# Designing a minibinder against a PemK/MazF family toxin

The target is a PemK/MazF family toxin from a type II toxin-antitoxin system of Actinomycetes.

Target sequence: MSSSFPKVVRRGRLYFVSDEKIIFVSNGKRTWHDTRRPVLVVSRDKVNSDESNEAIFVCPLSSGGNSSSFDVKIAAYEGGLRKKSWVRVDHCQRLLKSDLQDCLSQDGITPAAMEEVLANLAEIFLTP

The binder is a helical miniprotein of 82 residues.

Starting binder sequence: HPESLAEQLERVVAENPDAEERAKEFAKVLADNPGTTLGEFKAAASEVARKLRERRGGDSGYEEIRAILAQILETYFDIPDQ

Computed backbone of the complex, before any changes:
């Protein structure tokens, strides 16, 4: 069943991952069942396409409302989402390409939303 | 007990006198700790910068750490230091 993959990994696209692969510091009561969560690929495509490197960077999404000034709101149906969601930019983290499951949509999120995510990521990293 | 992220980064700074080599080794620490968010990584790097200030005085430690973080952003995210 090669059509289930490999999948093309590209910045700006949303993918499902098993919830157990994602770290949320504030999710103390969350249990790891067979729940999947959308993540946004935020690493540059030079990194994403590098066959010698399995590591990529993602931001998890949550539909539970704004929780940080670094969150970026994504509209319902944008990027293949079923409901409005927030990119948790301050939870950007390393993942393996092999951890990514179904791509939600090949279109991904809008360029404007992606630009905002990258700006917030830079602010987190470079502001003292 | 296991070495914290900040202890790993502090060791990288102590063991690698060359600035370019420090940036490569910081990126390896990030790669070797798959459960680490960039926020946690940044917090650990900031702690090392504070320790360097305590030992050396001045701001050279903060400048070193910021340069390393900026290089990681450029390498993995194509975000220029501007």
């Amino acid at each position: 069943m090669s059509s289930s993959f490999p999948k093309v990994v590209r910045r700006g696209r949303l993918y499902f991952v098993s919830d157990e692969k994602i770290i949320f510091v504030s999710n103390g009561k969350r249990t790891w069942h067979d729940t999947r969560r959308p993540v946004l690929v935020v690493s540059r495509d030079k990194v994403n396409s590098d066959e010698s490197n399995e590591a990529i960077f993602v931001c998890p999404l949550s539909s539970g409302g704004n929780s940080s000034s670094f969150d970026v709101k994504i509209a319902a149906y944008e990027g293949g989402l079923r409901k409005k969601s927030w990119v948790r930019v301050d939870h950007c983290q390393r993942l393996l390409k092999s951890d990514l499951q179904d791509c939600l949509s090949q279109d991904g999120i809008t360029p404007a939303a992606m630009e905002e995510v990258l700006a917030n990521l830079a602010e987190i990293f470079l502001t003292p | 007990h296991p070495e914290s992220l900040a202890e790993q980064l502090e060791r990288v700074v102590a063991e690698n006198p060359d600035a370019e080599e420090r940036a490569k080794e910081f990126a390896k620490v990030l790669a070797d700790n798959p459960g680490t968010t960039l926020g946690e990584f940044k917090a650990a790097a900031s702690e090392v910068a504070r320790k360097l200030r305590e030992r050396r005085g001045g701001d050279s430690g903060y400048e070193e750490i910021r340069a390393i973080l900026a290089q990681i952003l450029e390498t993995y995210f194509d975000i220029p230091d501007q």

The site on the target includes its C-terminal helix (L118, L121, A122, I124, F125 and L126), the strand residues F57, Q93 and R94, and loops carrying R11, V42 to R44, H91 and C92. The binder meets it with helices 2, 3 and 4, the loop between helices 2 and 3, and a short tail.

All structures and binding effects described here come from computation, and none has been measured. Each mutant is made from, and compared with, the reference: the best design so far, beginning with the starting binder. Mutations always refer to binder residues.

## Helix 4 and the tail

Binder D78, just beyond helix 4, lies against target R44 and forms a salt bridge with it. What does D78E do?

Predicted affinity is essentially unchanged, and the reference stays. E78 keeps both the packing and the salt bridge. The long, flexible arginine can probably accommodate an acid that reaches one methylene farther.

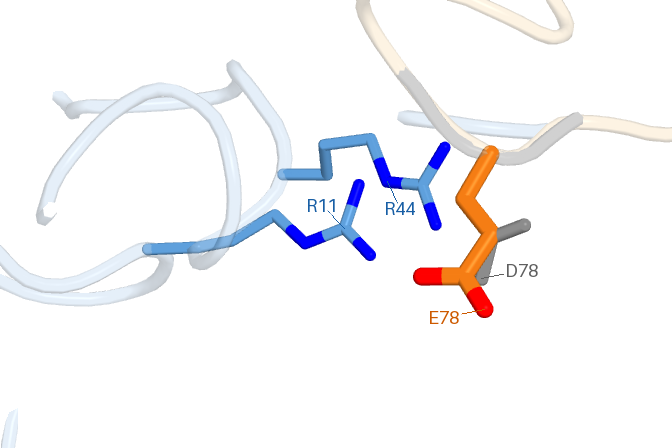
D78E beside target R11 and R44, with the old side chain in gray, the new one in orange and target residues in blue. Here and below, any dashes link polar atoms that lie close in one sampled model; the text counts only contacts that most of the models share.

What follows if the same aspartate, paired with target R44, becomes a large aromatic residue in D78W?

This mutant is far inferior by the score. It cannot be placed on the target with confidence, so its contacts are unknown. Tryptophan can stack on arginine but cannot form a salt bridge, and either the lost charge or the added bulk could be responsible.

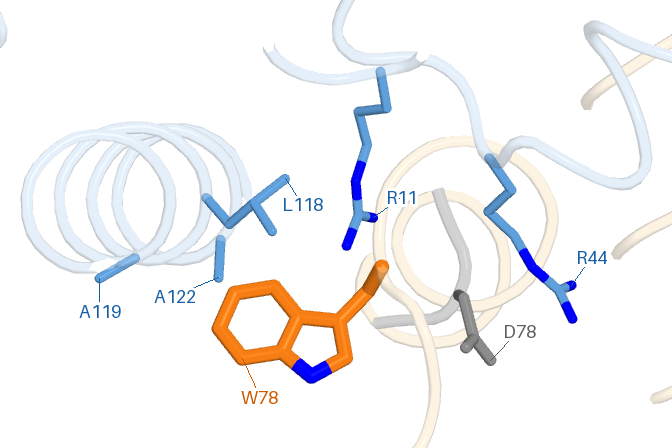
D78W with target R11, R44, L118, A119 and A122.

Binder L73, in helix 4, rests on A122, F125 and L126 of the target's C-terminal helix. How does L73A fare?

Predicted affinity decreases sharply, and no reliable bound arrangement emerges. Alanine suits a helix well, so the likelier problem is reach: a methyl group cannot cover the nonpolar patch that leucine spans.

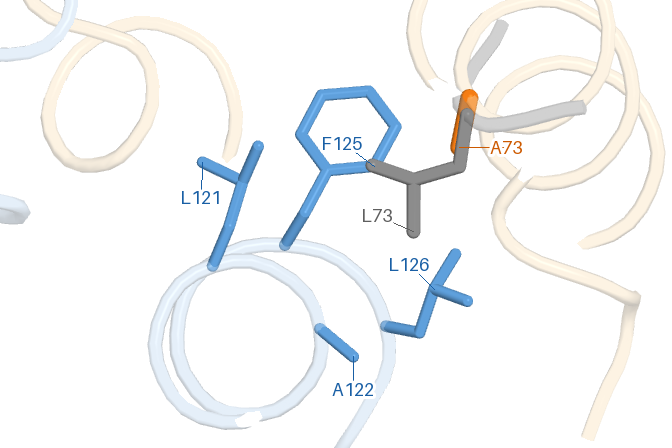
L73A with target L121, A122, F125 and L126.

Binder Y76 packs against target F57, and its backbone hydrogen-bonds to the backbone of target R44. What is the effect of Y76D?

By the score, Y76D is greatly inferior, and the modelled complex is too uncertain to read. Aspartate has the same backbone groups to offer, which points to the side chain as the cause. The mutation probably removes aromatic packing while putting a charge beside the hydrophobic ring of target F57.

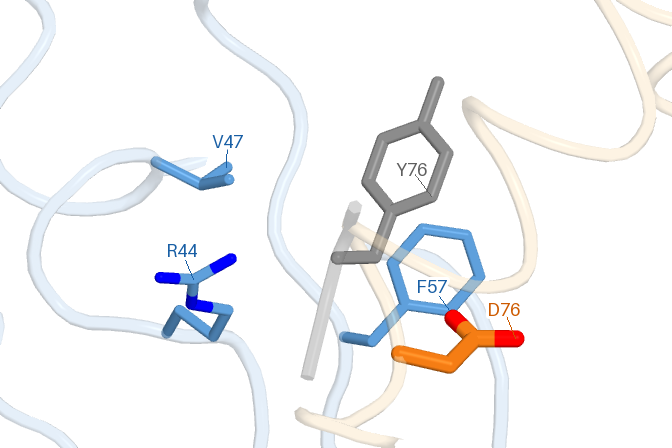
Y76D with target R44, V47 and F57.

## Around the target's C-terminal helix

Binder L38, in helix 3, sits among target F57, C92 and F125 and makes a main-chain hydrogen bond with C92. What happens with L38Y?

There is a large decrease in predicted affinity. Y38 lies against target I124 and F125, without the packing on F57 and C92 or the hydrogen bond. Binder T37 also loses its contact with target Q93, and binder K42 its hydrogen bond to the backbone of target F125. The longer, rigid side chain seems not to fit the leucine's space, and so shifts its neighbours too.

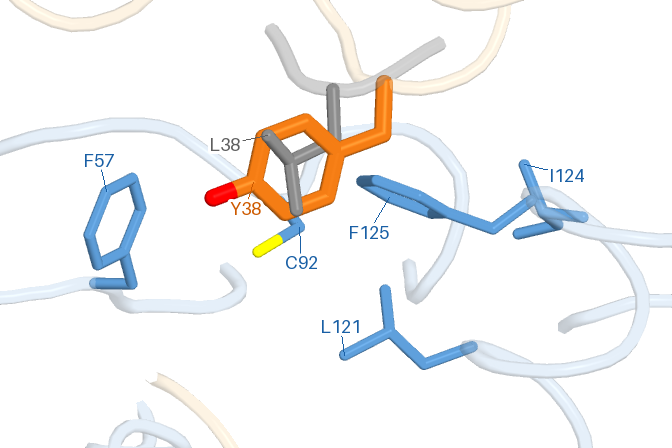
L38Y with target F57, C92, L121, I124 and F125.

One turn along helix 3, binder K42 leans on target F125 and hydrogen-bonds to the backbone of target I124, F125 and T127. How does K42Y compare with the reference?

It is inferior by a wide margin on the score. Y42 still packs against target F125 and bonds to the backbone of T127, but the bonds to I124 and F125 are gone. The end of a helix exposes carbonyl oxygens, and lysine's positive ammonium group can serve several at once. A neutral hydroxyl is probably a poor substitute for that cap.

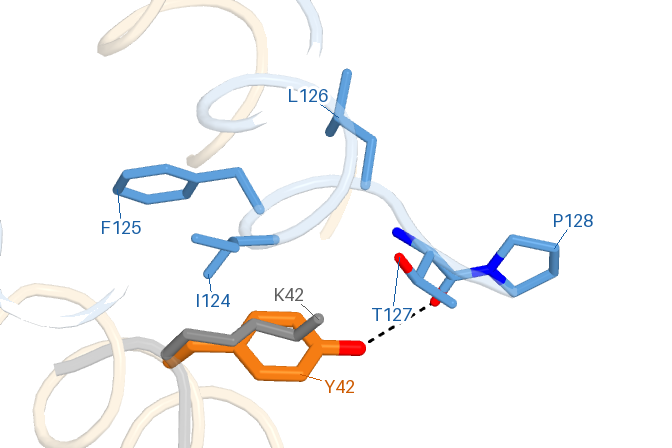
K42Y with target I124, F125, L126, T127 and P128.

Binder F77 is surrounded by target V42, S43, F57, C92 and L121, while its backbone hydrogen-bonds to target R11. What comes of enlarging its ring with F77W?

Predicted affinity decreases steeply, and the mutant has no dependable placement on the target. Both residues are aromatic, so shape is the likely issue: a pocket that encloses a phenyl ring may have no room for an indole. The starting binder remains the reference.

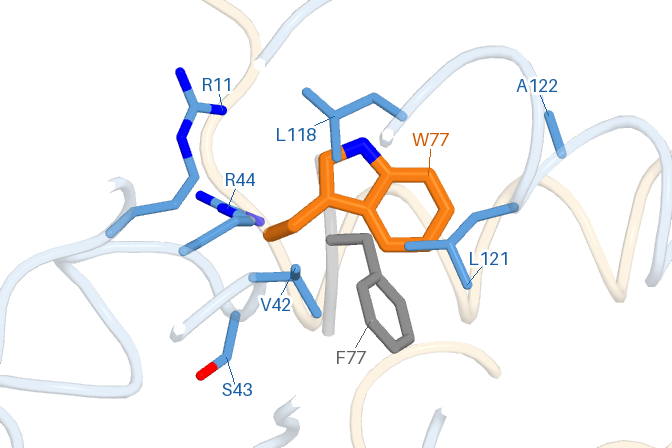
F77W with target R11, V42, S43, R44, L118, L121 and A122.

## The end of helix 2 and the following loop

Binder G35, in the loop between helices 2 and 3, only grazes target I23. What does adding an acidic side chain with G35D do?

Predicted affinity increases, and the G35D mutant becomes the reference. D35 itself still only grazes target I23, but binder T37 now packs against that residue, while binder K42 loses its hydrogen bond to the backbone of target F125. The loop may settle a little differently, though these contacts do not clearly explain the gain.

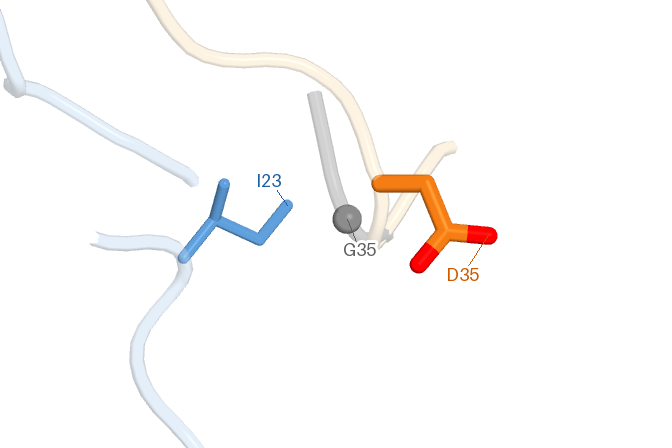
G35D with target I23.

Next door, binder T36 makes glancing contact with target I23, Q93 and R94. How does T36E fare when added to G35D?

The mutant is inferior by the score, so T36 stays. E36 has no consistent contact with the target, and thus no steady salt bridge with target R94. Threonine's short, branched side chain may help shape the loop in a way that glutamate does not.

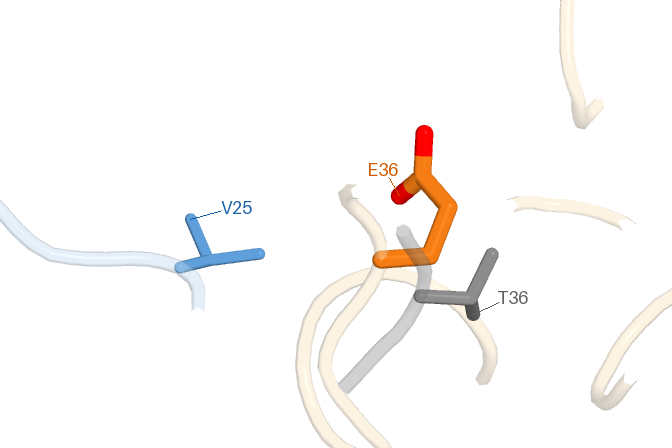
T36E with target V25, the old binder laid onto the new pose.

Binder A31, in helix 2, lightly touches target A55 and R94. What is the result of A31E?

The score is about level, and the mutation is not carried forward. E31 brushes target R94 without forming a salt bridge and no longer touches A55. The side chain probably stays largely in solvent, where it costs little and adds little.

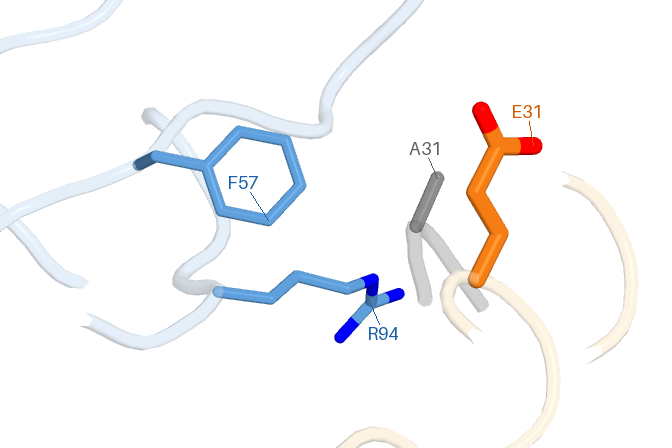
A31E with target F57 and R94.

## Near target R44 and R94

Back in the tail, binder D78 packs against target R44 and pairs with its charge. What happens when D78Q puts a neutral amide there?

Predicted affinity decreases greatly relative to the G35D reference, and no trustworthy model of the complex results. Glutamine is nearly the size of glutamate, which is tolerated here in the starting binder. Together, D78E, D78W and D78Q suggest that the negative charge matters more than the exact length.

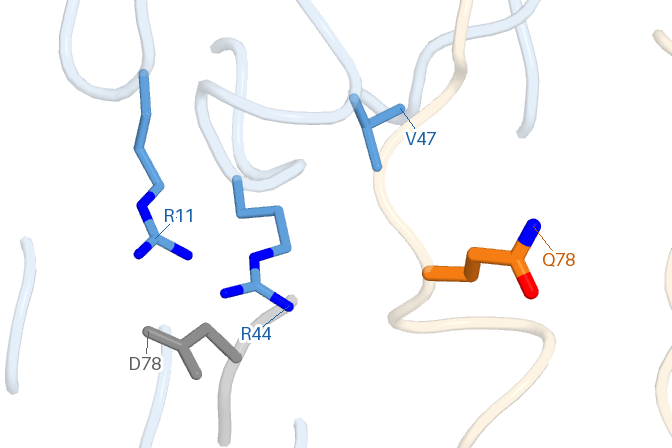
D78Q with target R11, R44 and V47, the mutant laid onto the earlier design's pose.

Binder N33, in the loop after helix 2, makes only faint contact with target R94. What does exchanging its amide for an acid in N33D do?

The mutant is superior by the score, and the reference now carries N33D/G35D. D33 remains in faint contact with target R94, so direct contacts do not account for the change. Longer-range attraction to the arginine is plausible, as is an effect on the loop's shape. Given T36E and A31E, extra negative charge in this region is not enough by itself.

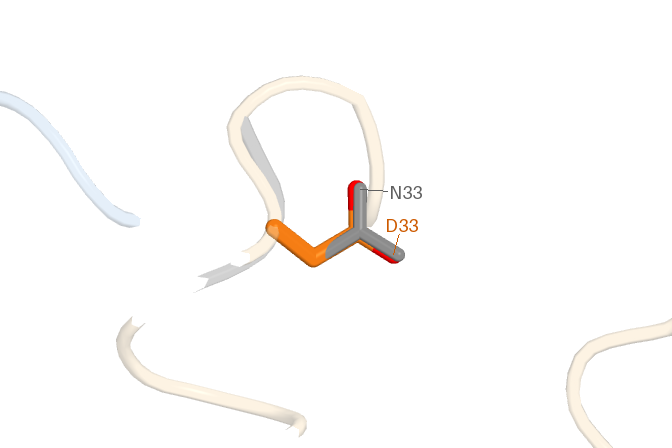
N33D, with no target residue close enough to be drawn.

## Around target F57

Binder A27, in helix 2, has no lasting contact with the target. How does the longer hydrophobic side chain of A27M affect the design?

Predicted affinity decreases, and N33D/G35D remains the reference. M27 does reach target F57. Binder K42 also regains its bond to the backbone of target F125, and the backbone of binder T75 gains one to target R44. However, packing is lost between binder P34 and target R94, binder Y76 and target F57, and binder F77 and target C92. Methionine appears to crowd an occupied surface, displacing contacts worth more than those it brings.

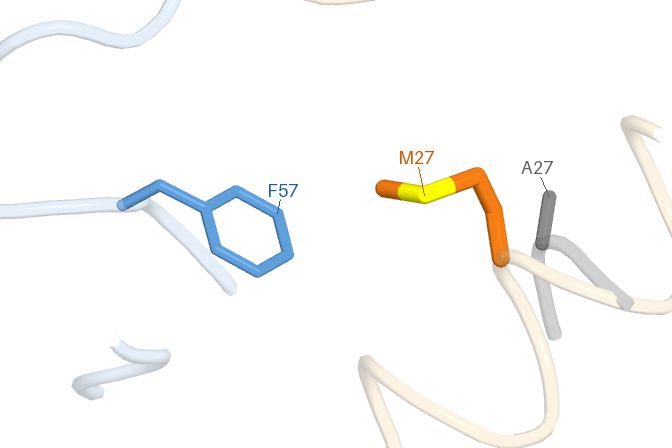
A27M with target F57.

In this reference, binder L38 nestles against target F57, C92, L121 and F125 and keeps its main-chain bond with C92. What follows from L38K?

The mutant is far inferior by the score, and its position on the target is unresolved. Lysine would bring a charge into a nonpolar hollow, where shedding water is costly. Taken with L38Y, this suggests that the position needs both hydrophobic character and a leucine-like size.

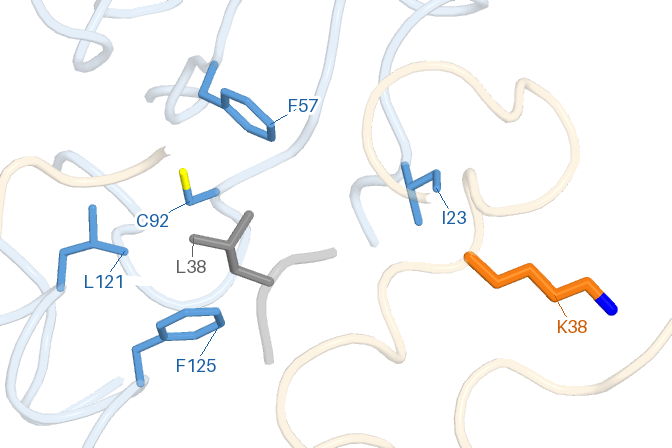
L38K with target I23, F57, C92, L121 and F125, the mutant laid onto the earlier design's pose.

Binder F77 occupies the pocket lined by target V42, S43, F57, C92 and L121, with its backbone bonded to target R11. What does the smaller side chain of F77L do?

A large decrease in predicted affinity results, with no bound model firm enough to show contacts. Leucine is hydrophobic, but it probably leaves part of the pocket empty and cannot make aromatic contact with target F57. Since F77W is also far inferior, the pocket seems to select for phenylalanine's size and shape.

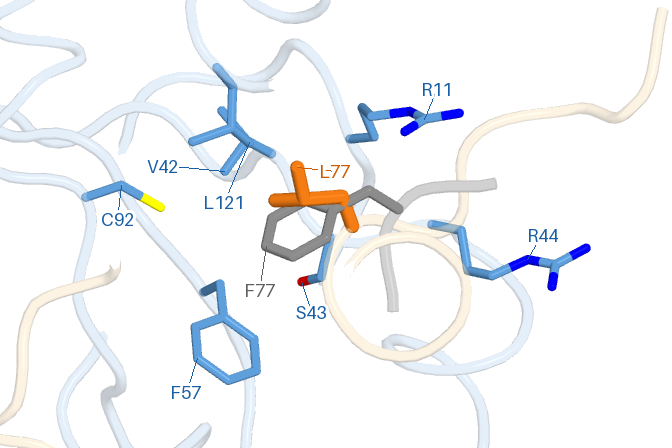
F77L with target R11, V42, S43, R44, F57, C92 and L121, the mutant laid onto the earlier design's pose.

## Beside target L126

Binder R66, in helix 4, just skims target L126 in the reference. How does R66K, which keeps the positive charge, compare?

By the score it is much inferior, and R66 is retained. K66 skims target L126 as before, while elsewhere binder L38 loses its packing against target F57. The local contacts do not explain so large an effect. Arginine may help hold the binder's helices in position, but that is conjecture.

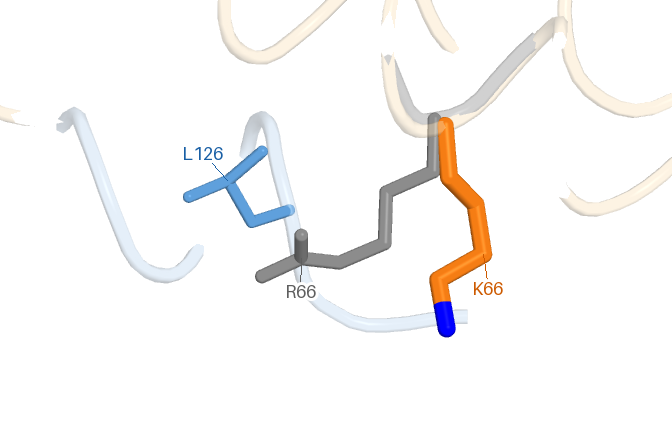
R66K with target L126.

## The whole interface

The best design is N33D/G35D. It is far superior to the starting binder by the score, and its interface is predicted with confidence.

Final binder sequence: HPESLAEQLERVVAENPDAEERAKEFAKVLADDPDTTLGEFKAAASEVARKLRERRGGDSGYEEIRAILAQILETYFDIPDQ

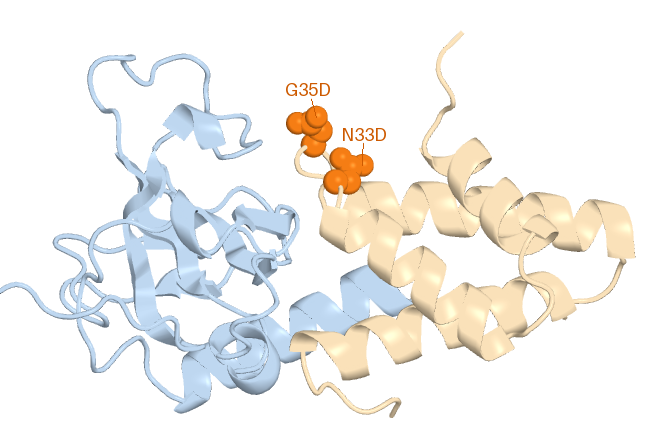
The whole final complex, with the target in pale blue, the binder in pale orange and the N33D/G35D side chains as orange spheres.

The predictions favor a closely fitted hydrophobic core. Binder L38 supplies a medium-sized aliphatic side chain among target F57, C92, L121 and F125, binder L73 covers the target's C-terminal helix, and binder F77 fills the pocket by target V42 with a phenyl ring. Binder Y76 adds aromatic packing against target F57. Binder L30, F41, L69, I72 and I79 extend this surface, although no mutant tests them.

Around the core, the predictions favor lysine at binder position 42 to cap the target helix, an acid at 78 to pair with target R44, and arginine over lysine at 66. The gains in predicted affinity come from aspartates at binder loop positions 33 and 35, which hardly touch the target and may act indirectly.

The changes to avoid in the binder are added bulk or charge at 38, a larger or smaller side chain at 77, truncation at 73, an acid in place of the ring at 76, and loss of the charge at 42 or 78. Glutamate at 36 and methionine at 27 are also disfavored, though less strongly. Overall, the predictions favor preserving the core and its flanking charges while adjusting the loop at the edge of the site, one position at a time.